Interviewer: The binder covers an arginine-rich helix on its target, along with the neighboring loops and the edge of a strand. The target is a BON domain-containing protein from Armatimonadota, possibly just one domain of it.

Its sequence is: MASGDSAQTRMVQRELARRYIDTTMVDVRVMHGIVYVRGLLKHLRTHPEVDLEREADIIRKILRQKPGIREIIWEVGQPH

The starting design, a 91-residue minibinder, is: SRRREDEEIASRTLSEVREILQEYVADPELAESIYAGLYRIVVEGLNRGEEARAIADALFDFVDSIEGKDSYAEKVHKAIGKVMVELEELQ

Backbone model:
Amino acid sequence: MASGDSAQTRMVQRELARRYIDTTMVDVRVMHGIVYVRGLLKHLRTHPEVDLEREADIIRKILRQKPGIREIIWEVGQPH
Amino acid sequence: SRRREDEEIASRTLSEVREILQEYVADPELAESIYAGLYRIVVEGLNRGEEARAIADALFDFVDSIEGKDSYAEKVHKAIGKVMVELEELQ
């Protein structure tokens, strides 16, 4: 695994953690500038009114602006 | 007391991080030194009434500043995300 991939994976993990949502069921990997995000987004109990789809859009926008990011493969759902 | 409660929260929320460090950092003294730094950040942050997100940012900064961290850094970053959620939901 290229050392840049690991640093970019950590950067994405940190960006997810900055949002007021629960990302503990989300897995992140960056390989060759392609970000893979998989799993489930959930609300924090303290922020039940946050729009999860809007937060996902914000995350993707932030990540597209990061150096070396070529593509985002977003496979994240919401619990029913 | 507040200090004892903050310390109990720090040890509980950082338990997975400690396990990762114990498993993936070859030098046990280094592993404990890293854990002690993270522990202090949580205790001091709770004592100052910092938001969970601010505490998590400080934890990320600490880990990112360490040299030679490839063996554990991604696992620790993921676990810090869980710490942030746990701290947030205590507030």
């Amino acid at each position: 695994m290229a050392s840049g991939d690991s640093a970019q994976t950590r950067m994405v993990q940190r960006e997810l953690a900055r949002r007021y949502i629960d990302t503990t069921m989300v897995d992140v990997r960056v390989m060759h500038g392609i970000v893979y995000v998989r799993g489930l987004l959930k609300h924090l109990r303290t922020h039940p009114e946050v729009d999860l789809e809007r937060e996902a859009d914000i995350i993707r926008k932030i990540l597209r602006q990061k150096p070396g990011i070529r593509e985002i493969i977003w496979e994240v759902g919401q619990p029913h | 007391s507040r200090r004892r409660e903050d310390e109990e929260i720090a040890s509980r929320t950082l338990s997975e991080v400690r396990e990762i460090l114990q498993e993936y950092v070859a030098d046990p003294e280094l592993a404990e030194s890293i854990y002690a730094g993270l522990y202090r950040i949580v205790v001091e942050g709770l004592n100052r009434g910092e938001e969970a997100r601010a505490i998590a940012d400080a934890l990320f900064d600490f880990v990112d500043s360490i040299e030679g961290k490839d063996s554990y850094a991604e696992k620790v970053h993921k676990a810090i995300g869980k710490v942030m959620v746990e701290l947030e939901e205590l507030q």

How does it sit on that surface?

Designer: The binder's third helix faces the target's R10, R14, A17, R18 and Y20. Its fourth runs from the target's S6 toward D22, T24 and the loop around L44. All the structures here are computed, as is every verdict on whether binding gains, loses or holds, and nothing is measured. Each candidate is compared with the parent, the best design up to that point.

Interviewer: Take E51Q. The binder's E51 lies in a loop and only grazes the target's Y20. What happens without its charge?

Designer: Predicted binding is about the same, so the parent stays. Glutamine brushes Y20 just as lightly, and the charge seems to matter little at this edge.

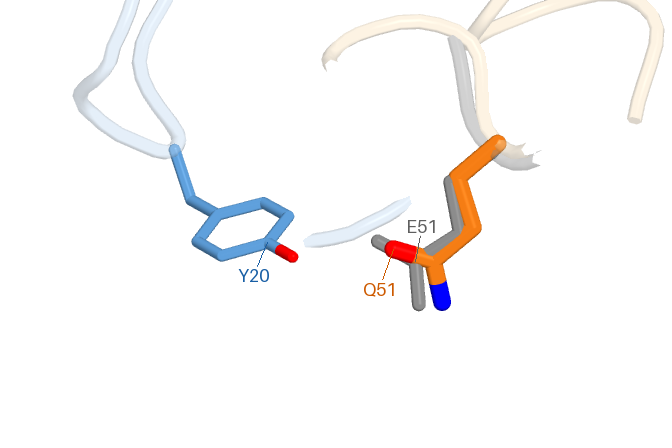
E51Q beside Y20, with the old side chain gray, the new one orange and the target's residues blue. These views use one predicted model apiece and draw its polar contacts as dashes; the discussion ignores those that don't recur across predictions.

Interviewer: On the binder's third helix, F60 rests against the target's R14 and A17. How does F60H fare?

Designer: Predicted binding is much weaker, and the replacement is dropped. No reliable pose emerges, so there are no new contacts to describe. Histidine is smaller and more polar, and probably covers alanine's methyl group and arginine's hydrocarbon stem poorly.

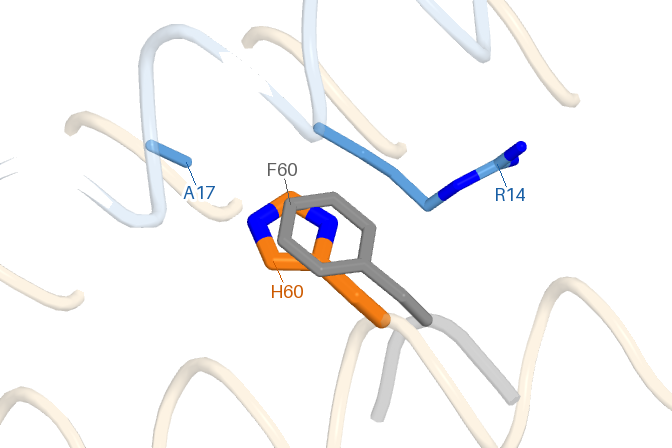
F60H with the target's R14 and A17.

Interviewer: Its neighbor D61 forms a salt bridge with the target's R14. What about D61E?

Designer: That candidate is predicted to bind more weakly and is set aside. E61 holds no steady contact, and the binder's D57 loses its bonds to R14 too, although H77 now leans on that arginine. The extra methylene may put the charge out of place and unsettle the arrangement around R14.

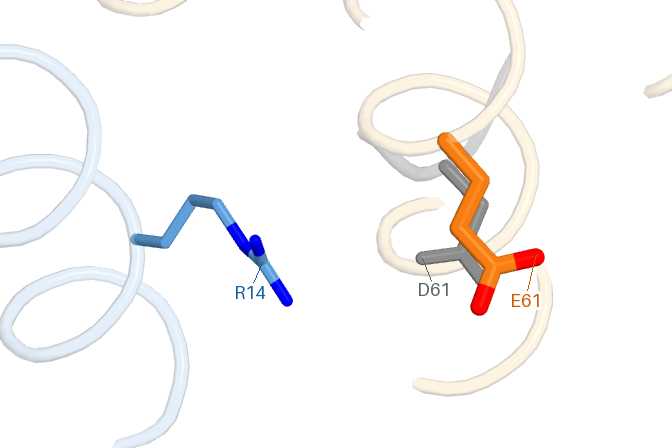
D61E with the target's R14.

Interviewer: D64, a turn further along, pairs with the target's R10 and R14. And D64E?

Designer: Predicted binding is stronger, making this the new parent. E64 keeps only the bridge to R10, so the contacts alone don't explain the gain. Perhaps the longer side chain meets R10 at a better angle, and glutamate generally suits a helix better than aspartate.

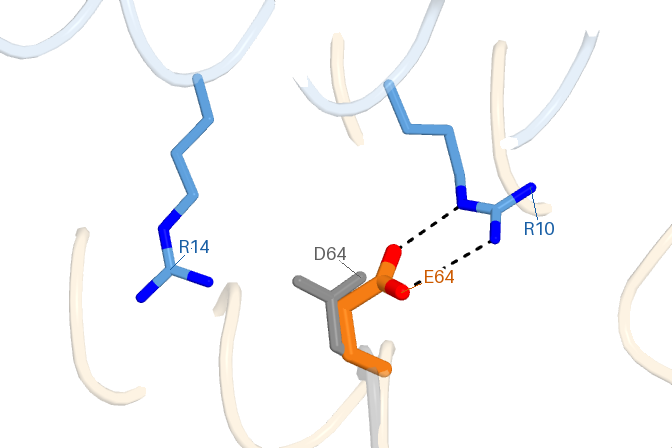
D64E with the target's R10 and R14.

Interviewer: On the same helix, D57 has salt bridges to the target's R14 and R18, plus a backbone hydrogen bond with R14. What does D57E do?

Designer: It strengthens predicted binding and is carried forward alongside D64E. Glutamate keeps all those bonds and also lies against R18. Its added length probably supplies some packing while preserving the charge pairing.

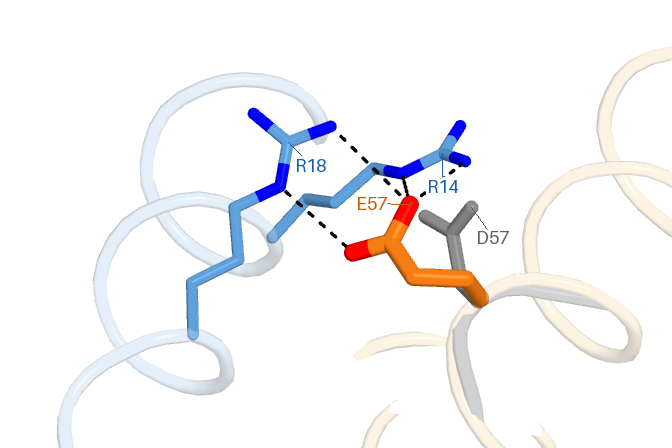
D57E with the target's R14 and R18.

Interviewer: Suppose the binder's ring over R14 and A17 becomes arginine, F60R.

Designer: Binding is predicted to be far weaker, and F60 stays. The complex cannot be placed with confidence. A positive charge among the target's arginines is likely repelled, and a flexible chain is a poor substitute for a broad nonpolar ring.

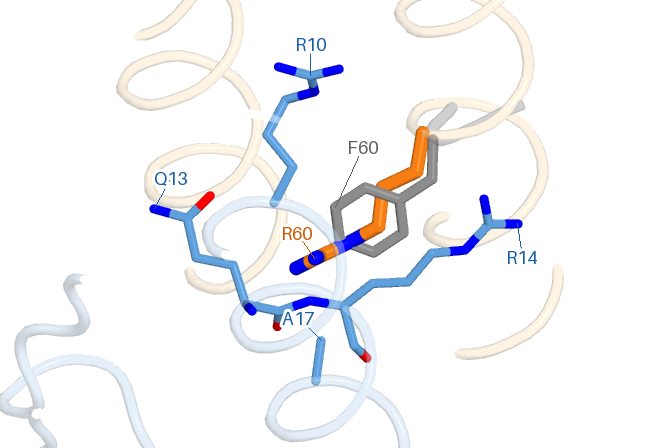
F60R laid onto the parent's pose, with the target's R10, Q13, R14 and A17.

Interviewer: R53, on the binder's third helix, lies against the target's Y20 and hydrogen bonds to it. What comes of R53N?

Designer: There is little change in predicted binding, and the parent is retained. Asparagine gives up Y20 but hydrogen bonds to the backbone of the target's R18. One polar contact may simply compensate for the other.

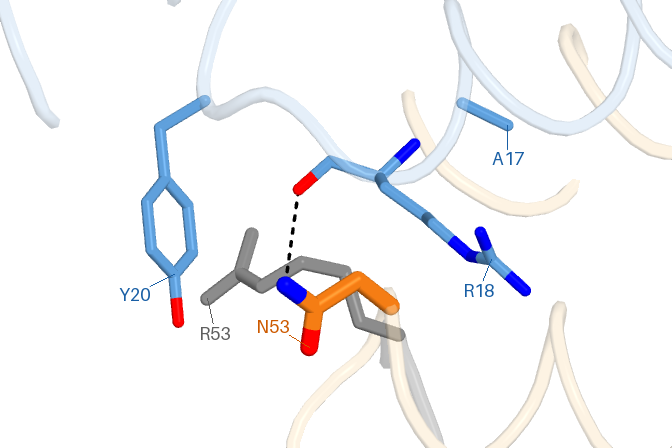
R53N with the target's A17, R18 and Y20.

Interviewer: On the binder's fourth helix, V85 nestles among the target's D22, T24 and L44. How about V85A?

Designer: Predicted binding weakens sharply, so valine remains. Alanine just skims L44, while the binder's E88 loses its hydrogen bond to the target's T46 and settles against H47. Removing two methyl groups probably leaves this niche underfilled.

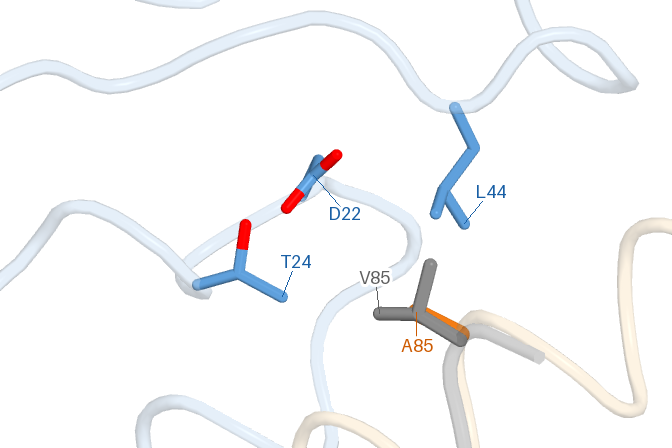
V85A with the target's D22, T24 and L44.

Interviewer: E57R reverses the charge of the binder's glutamate that bridges to R14 and R18. What follows?

Designer: Much weaker predicted binding, and E57 is kept. R57 sits close to the like-charged R18, and the binder's D61 loses its bridge to R14. E64 and H77 pick up contacts with R14, but these apparently cannot offset trading attraction for repulsion.

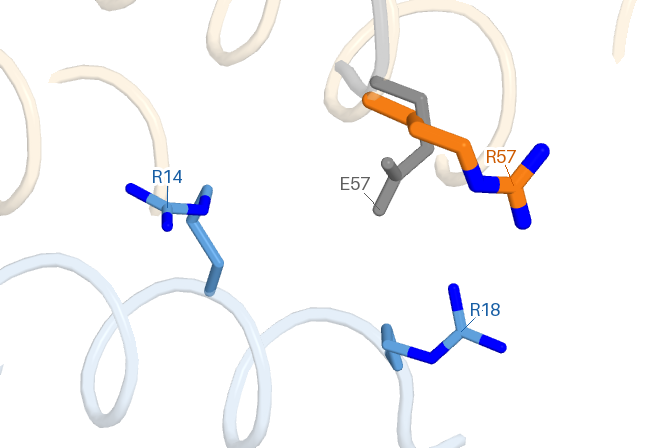
E57R with the target's R14 and R18.

Interviewer: F60D puts an acid where the binder's ring meets R14 and A17. How does that go?

Designer: The candidate is expected to bind far more weakly and is discarded. It yields no trustworthy pose. Aspartate could in principle pair with arginine, but it offers almost no nonpolar surface to cover A17.

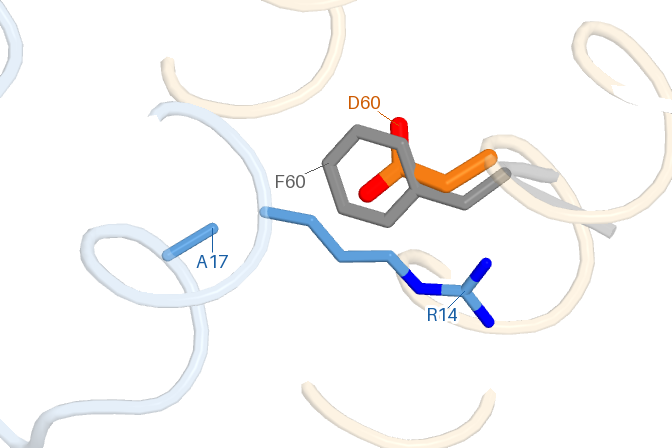
F60D laid onto the parent's pose, with the target's R14 and A17.

Interviewer: And F60E, with a longer acid in place of that same ring?

Designer: Predicted binding is again much weaker, with no dependable pose, and the parent stands. Since both signs of charge fare badly, this spot appears to need nonpolar coverage, however positive its surroundings.

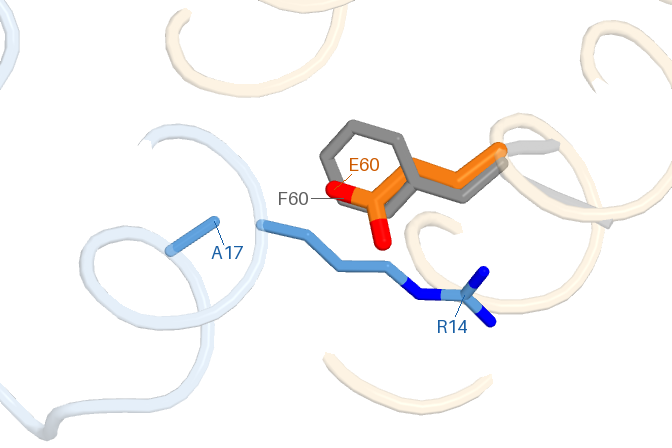
F60E laid onto the parent's pose, with the target's R14 and A17.

Interviewer: V85I adds a carbon to the binder's valine among D22, T24 and L44. What is the result?

Designer: The prediction is weaker binding, so it isn't adopted. Isoleucine touches D22 and L44 but not T24. The binder's E88 gains packing on T46, but K82 leaves T24, E89 loses a hydrogen bond to R45's backbone, and E57 stops packing on R18. The extra bulk may nudge the binder out of its fit.

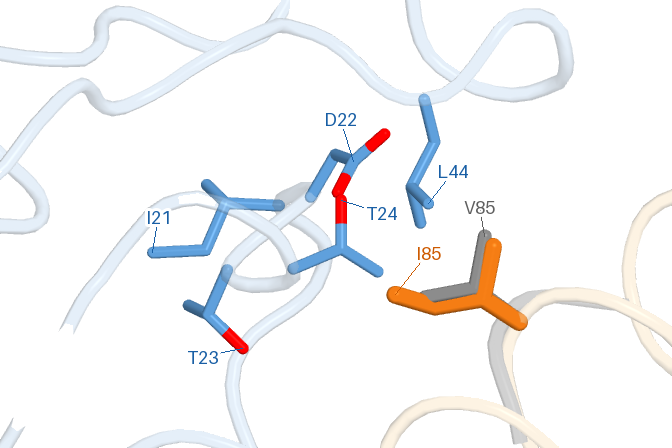
V85I with the target's I21, D22, T23, T24 and L44.

Interviewer: H77, on the binder's fourth helix, lies against the target's R10 and Q13. What does H77F bring?

Designer: Stronger predicted binding, and it joins D57E and D64E in the parent. Phenylalanine keeps both contacts and reaches R14 as well. A larger, less polar ring plausibly lies better across the carbon stems of these long side chains.

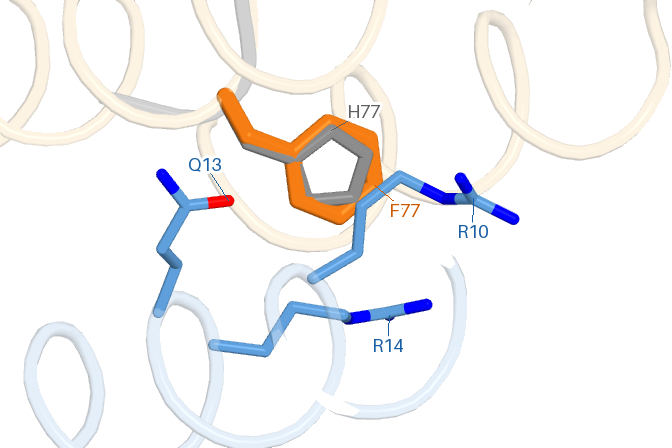
H77F with the target's R10, Q13 and R14.

Interviewer: V85T keeps roughly the shape of the valine touching D22, T24 and L44, but swaps a methyl for a hydroxyl. What then?

Designer: Predicted binding is weaker, and the parent is unchanged. Threonine holds T24 and L44 but loses D22. Taken with alanine and isoleucine, this suggests the niche favors both valine's size and its nonpolar character.

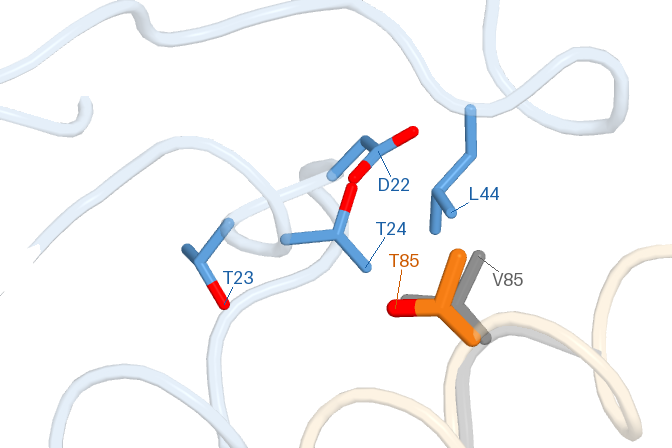
V85T with the target's D22, T23, T24 and L44.

Interviewer: F60Y adds a hydroxyl to the binder's ring on R14 and A17. Where does that leave things?

Designer: Predicted binding holds about level, and the parent keeps phenylalanine. Tyrosine rests on the same two residues, which supports the idea that the six-membered aromatic ring is what counts.

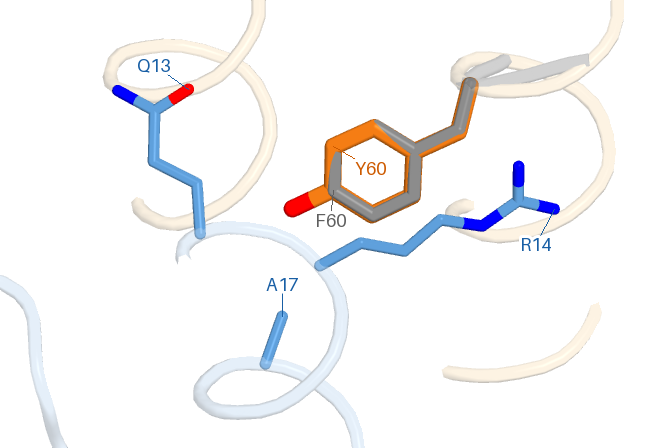
F60Y with the target's Q13, R14 and A17.

Interviewer: E74, on the binder's fourth helix, touches the target's S6 and T9, hydrogen bonds to S6 and has a backbone hydrogen bond with Q13. What about E74F?

Designer: This one is predicted to bind much more weakly and goes no further. The pose shifts, with phenylalanine packing only on Q13. The binder's D70 gains a bridge to R10 and M84 meets Y20, but K78 loses its bridge to D27, K82 leaves T24, and R53 loses a hydrogen bond to R19's backbone. Glutamate's polar contacts probably help align the helix, and a bulky ring cannot reproduce them.

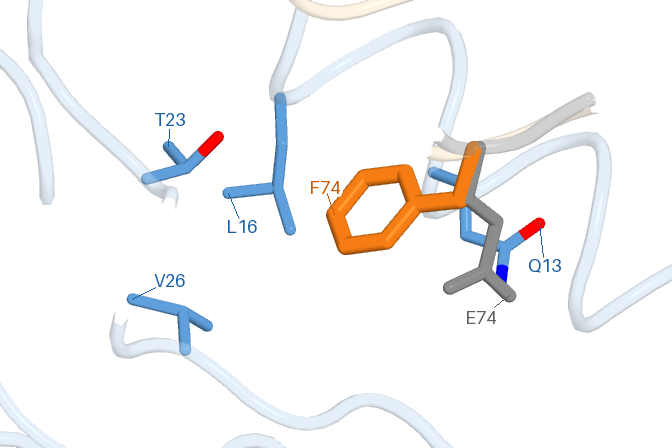
E74F with the old binder laid onto the new pose, showing the target's Q13, L16, T23 and V26.

Interviewer: The binder's F77 spans the target's R10, Q13 and R14. How does F77R compare?

Designer: Far weaker binding is predicted, so F77 stays. No convincing pose is found. The replacement likely sacrifices the ring's packing while setting a positive charge between two arginines.

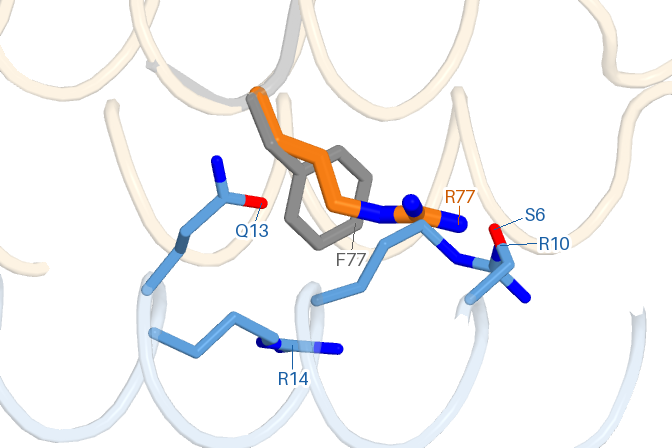
F77R laid onto the parent's pose, with the target's S6, R10, Q13 and R14.

Interviewer: In the current parent, E64 both packs against the target's R10 and forms a salt bridge with it. What does E64A do?

Designer: Predicted binding becomes much weaker, and glutamate is retained. Alanine makes no lasting contact. The binder's A73 now touches R10, and E89 is no longer close to the like-charged D22, yet neither seems to make up for the lost bridge.

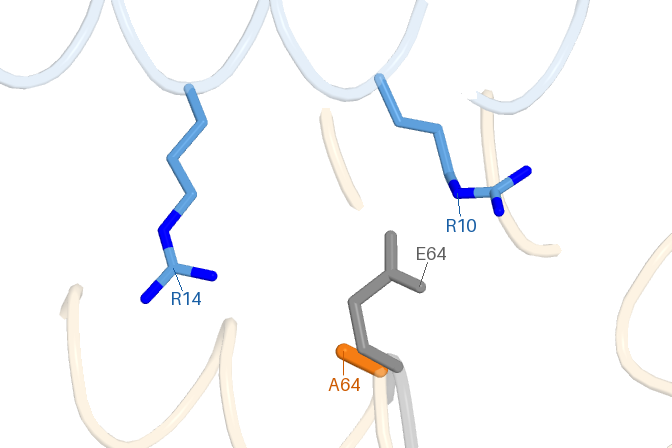
E64A with the target's R10 and R14.

Interviewer: Which design comes out best overall?

Designer: The one carrying D57E/D64E/H77F. Its predicted binding is much stronger than the starting design's, and its interface is modelled with confidence.

Its sequence is: SRRREDEEIASRTLSEVREILQEYVADPELAESIYAGLYRIVVEGLNRGEEARAIAEALFDFVESIEGKDSYAEKVFKAIGKVMVELEELQ

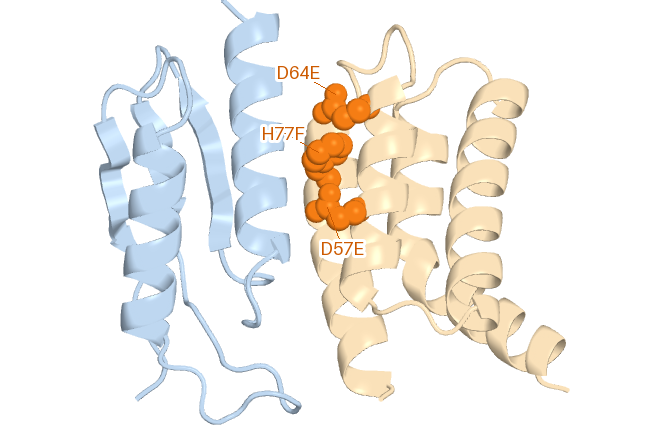
The whole final complex, with the target pale blue, the binder pale orange and the side chains that differ from the start as orange spheres.

Interviewer: So what does this target want from a binder?

Designer: The predictions favor acids and aromatic rings working together on the target's R10, R14 and R18. The acids supply the charge pairing, with length chosen site by site: glutamate at binder positions 57 and 64, aspartate at 61. The rings cover the nonpolar parts, with phenylalanine or tyrosine at 60 over R14 and A17, and phenylalanine at 77 across R10, Q13 and R14.

On either side, they favor glutamate at 74 for the target's S6, T9 and Q13, and valine at 85 among D22, T24 and L44. Binder positions 51 and 53 look more forgiving, though each has only one replacement to judge by.

They argue against arginine at 57, 60 or 77, histidine or an acid at 60, alanine at 64, a bulky ring at 74, and a smaller, larger or more polar side chain at 85.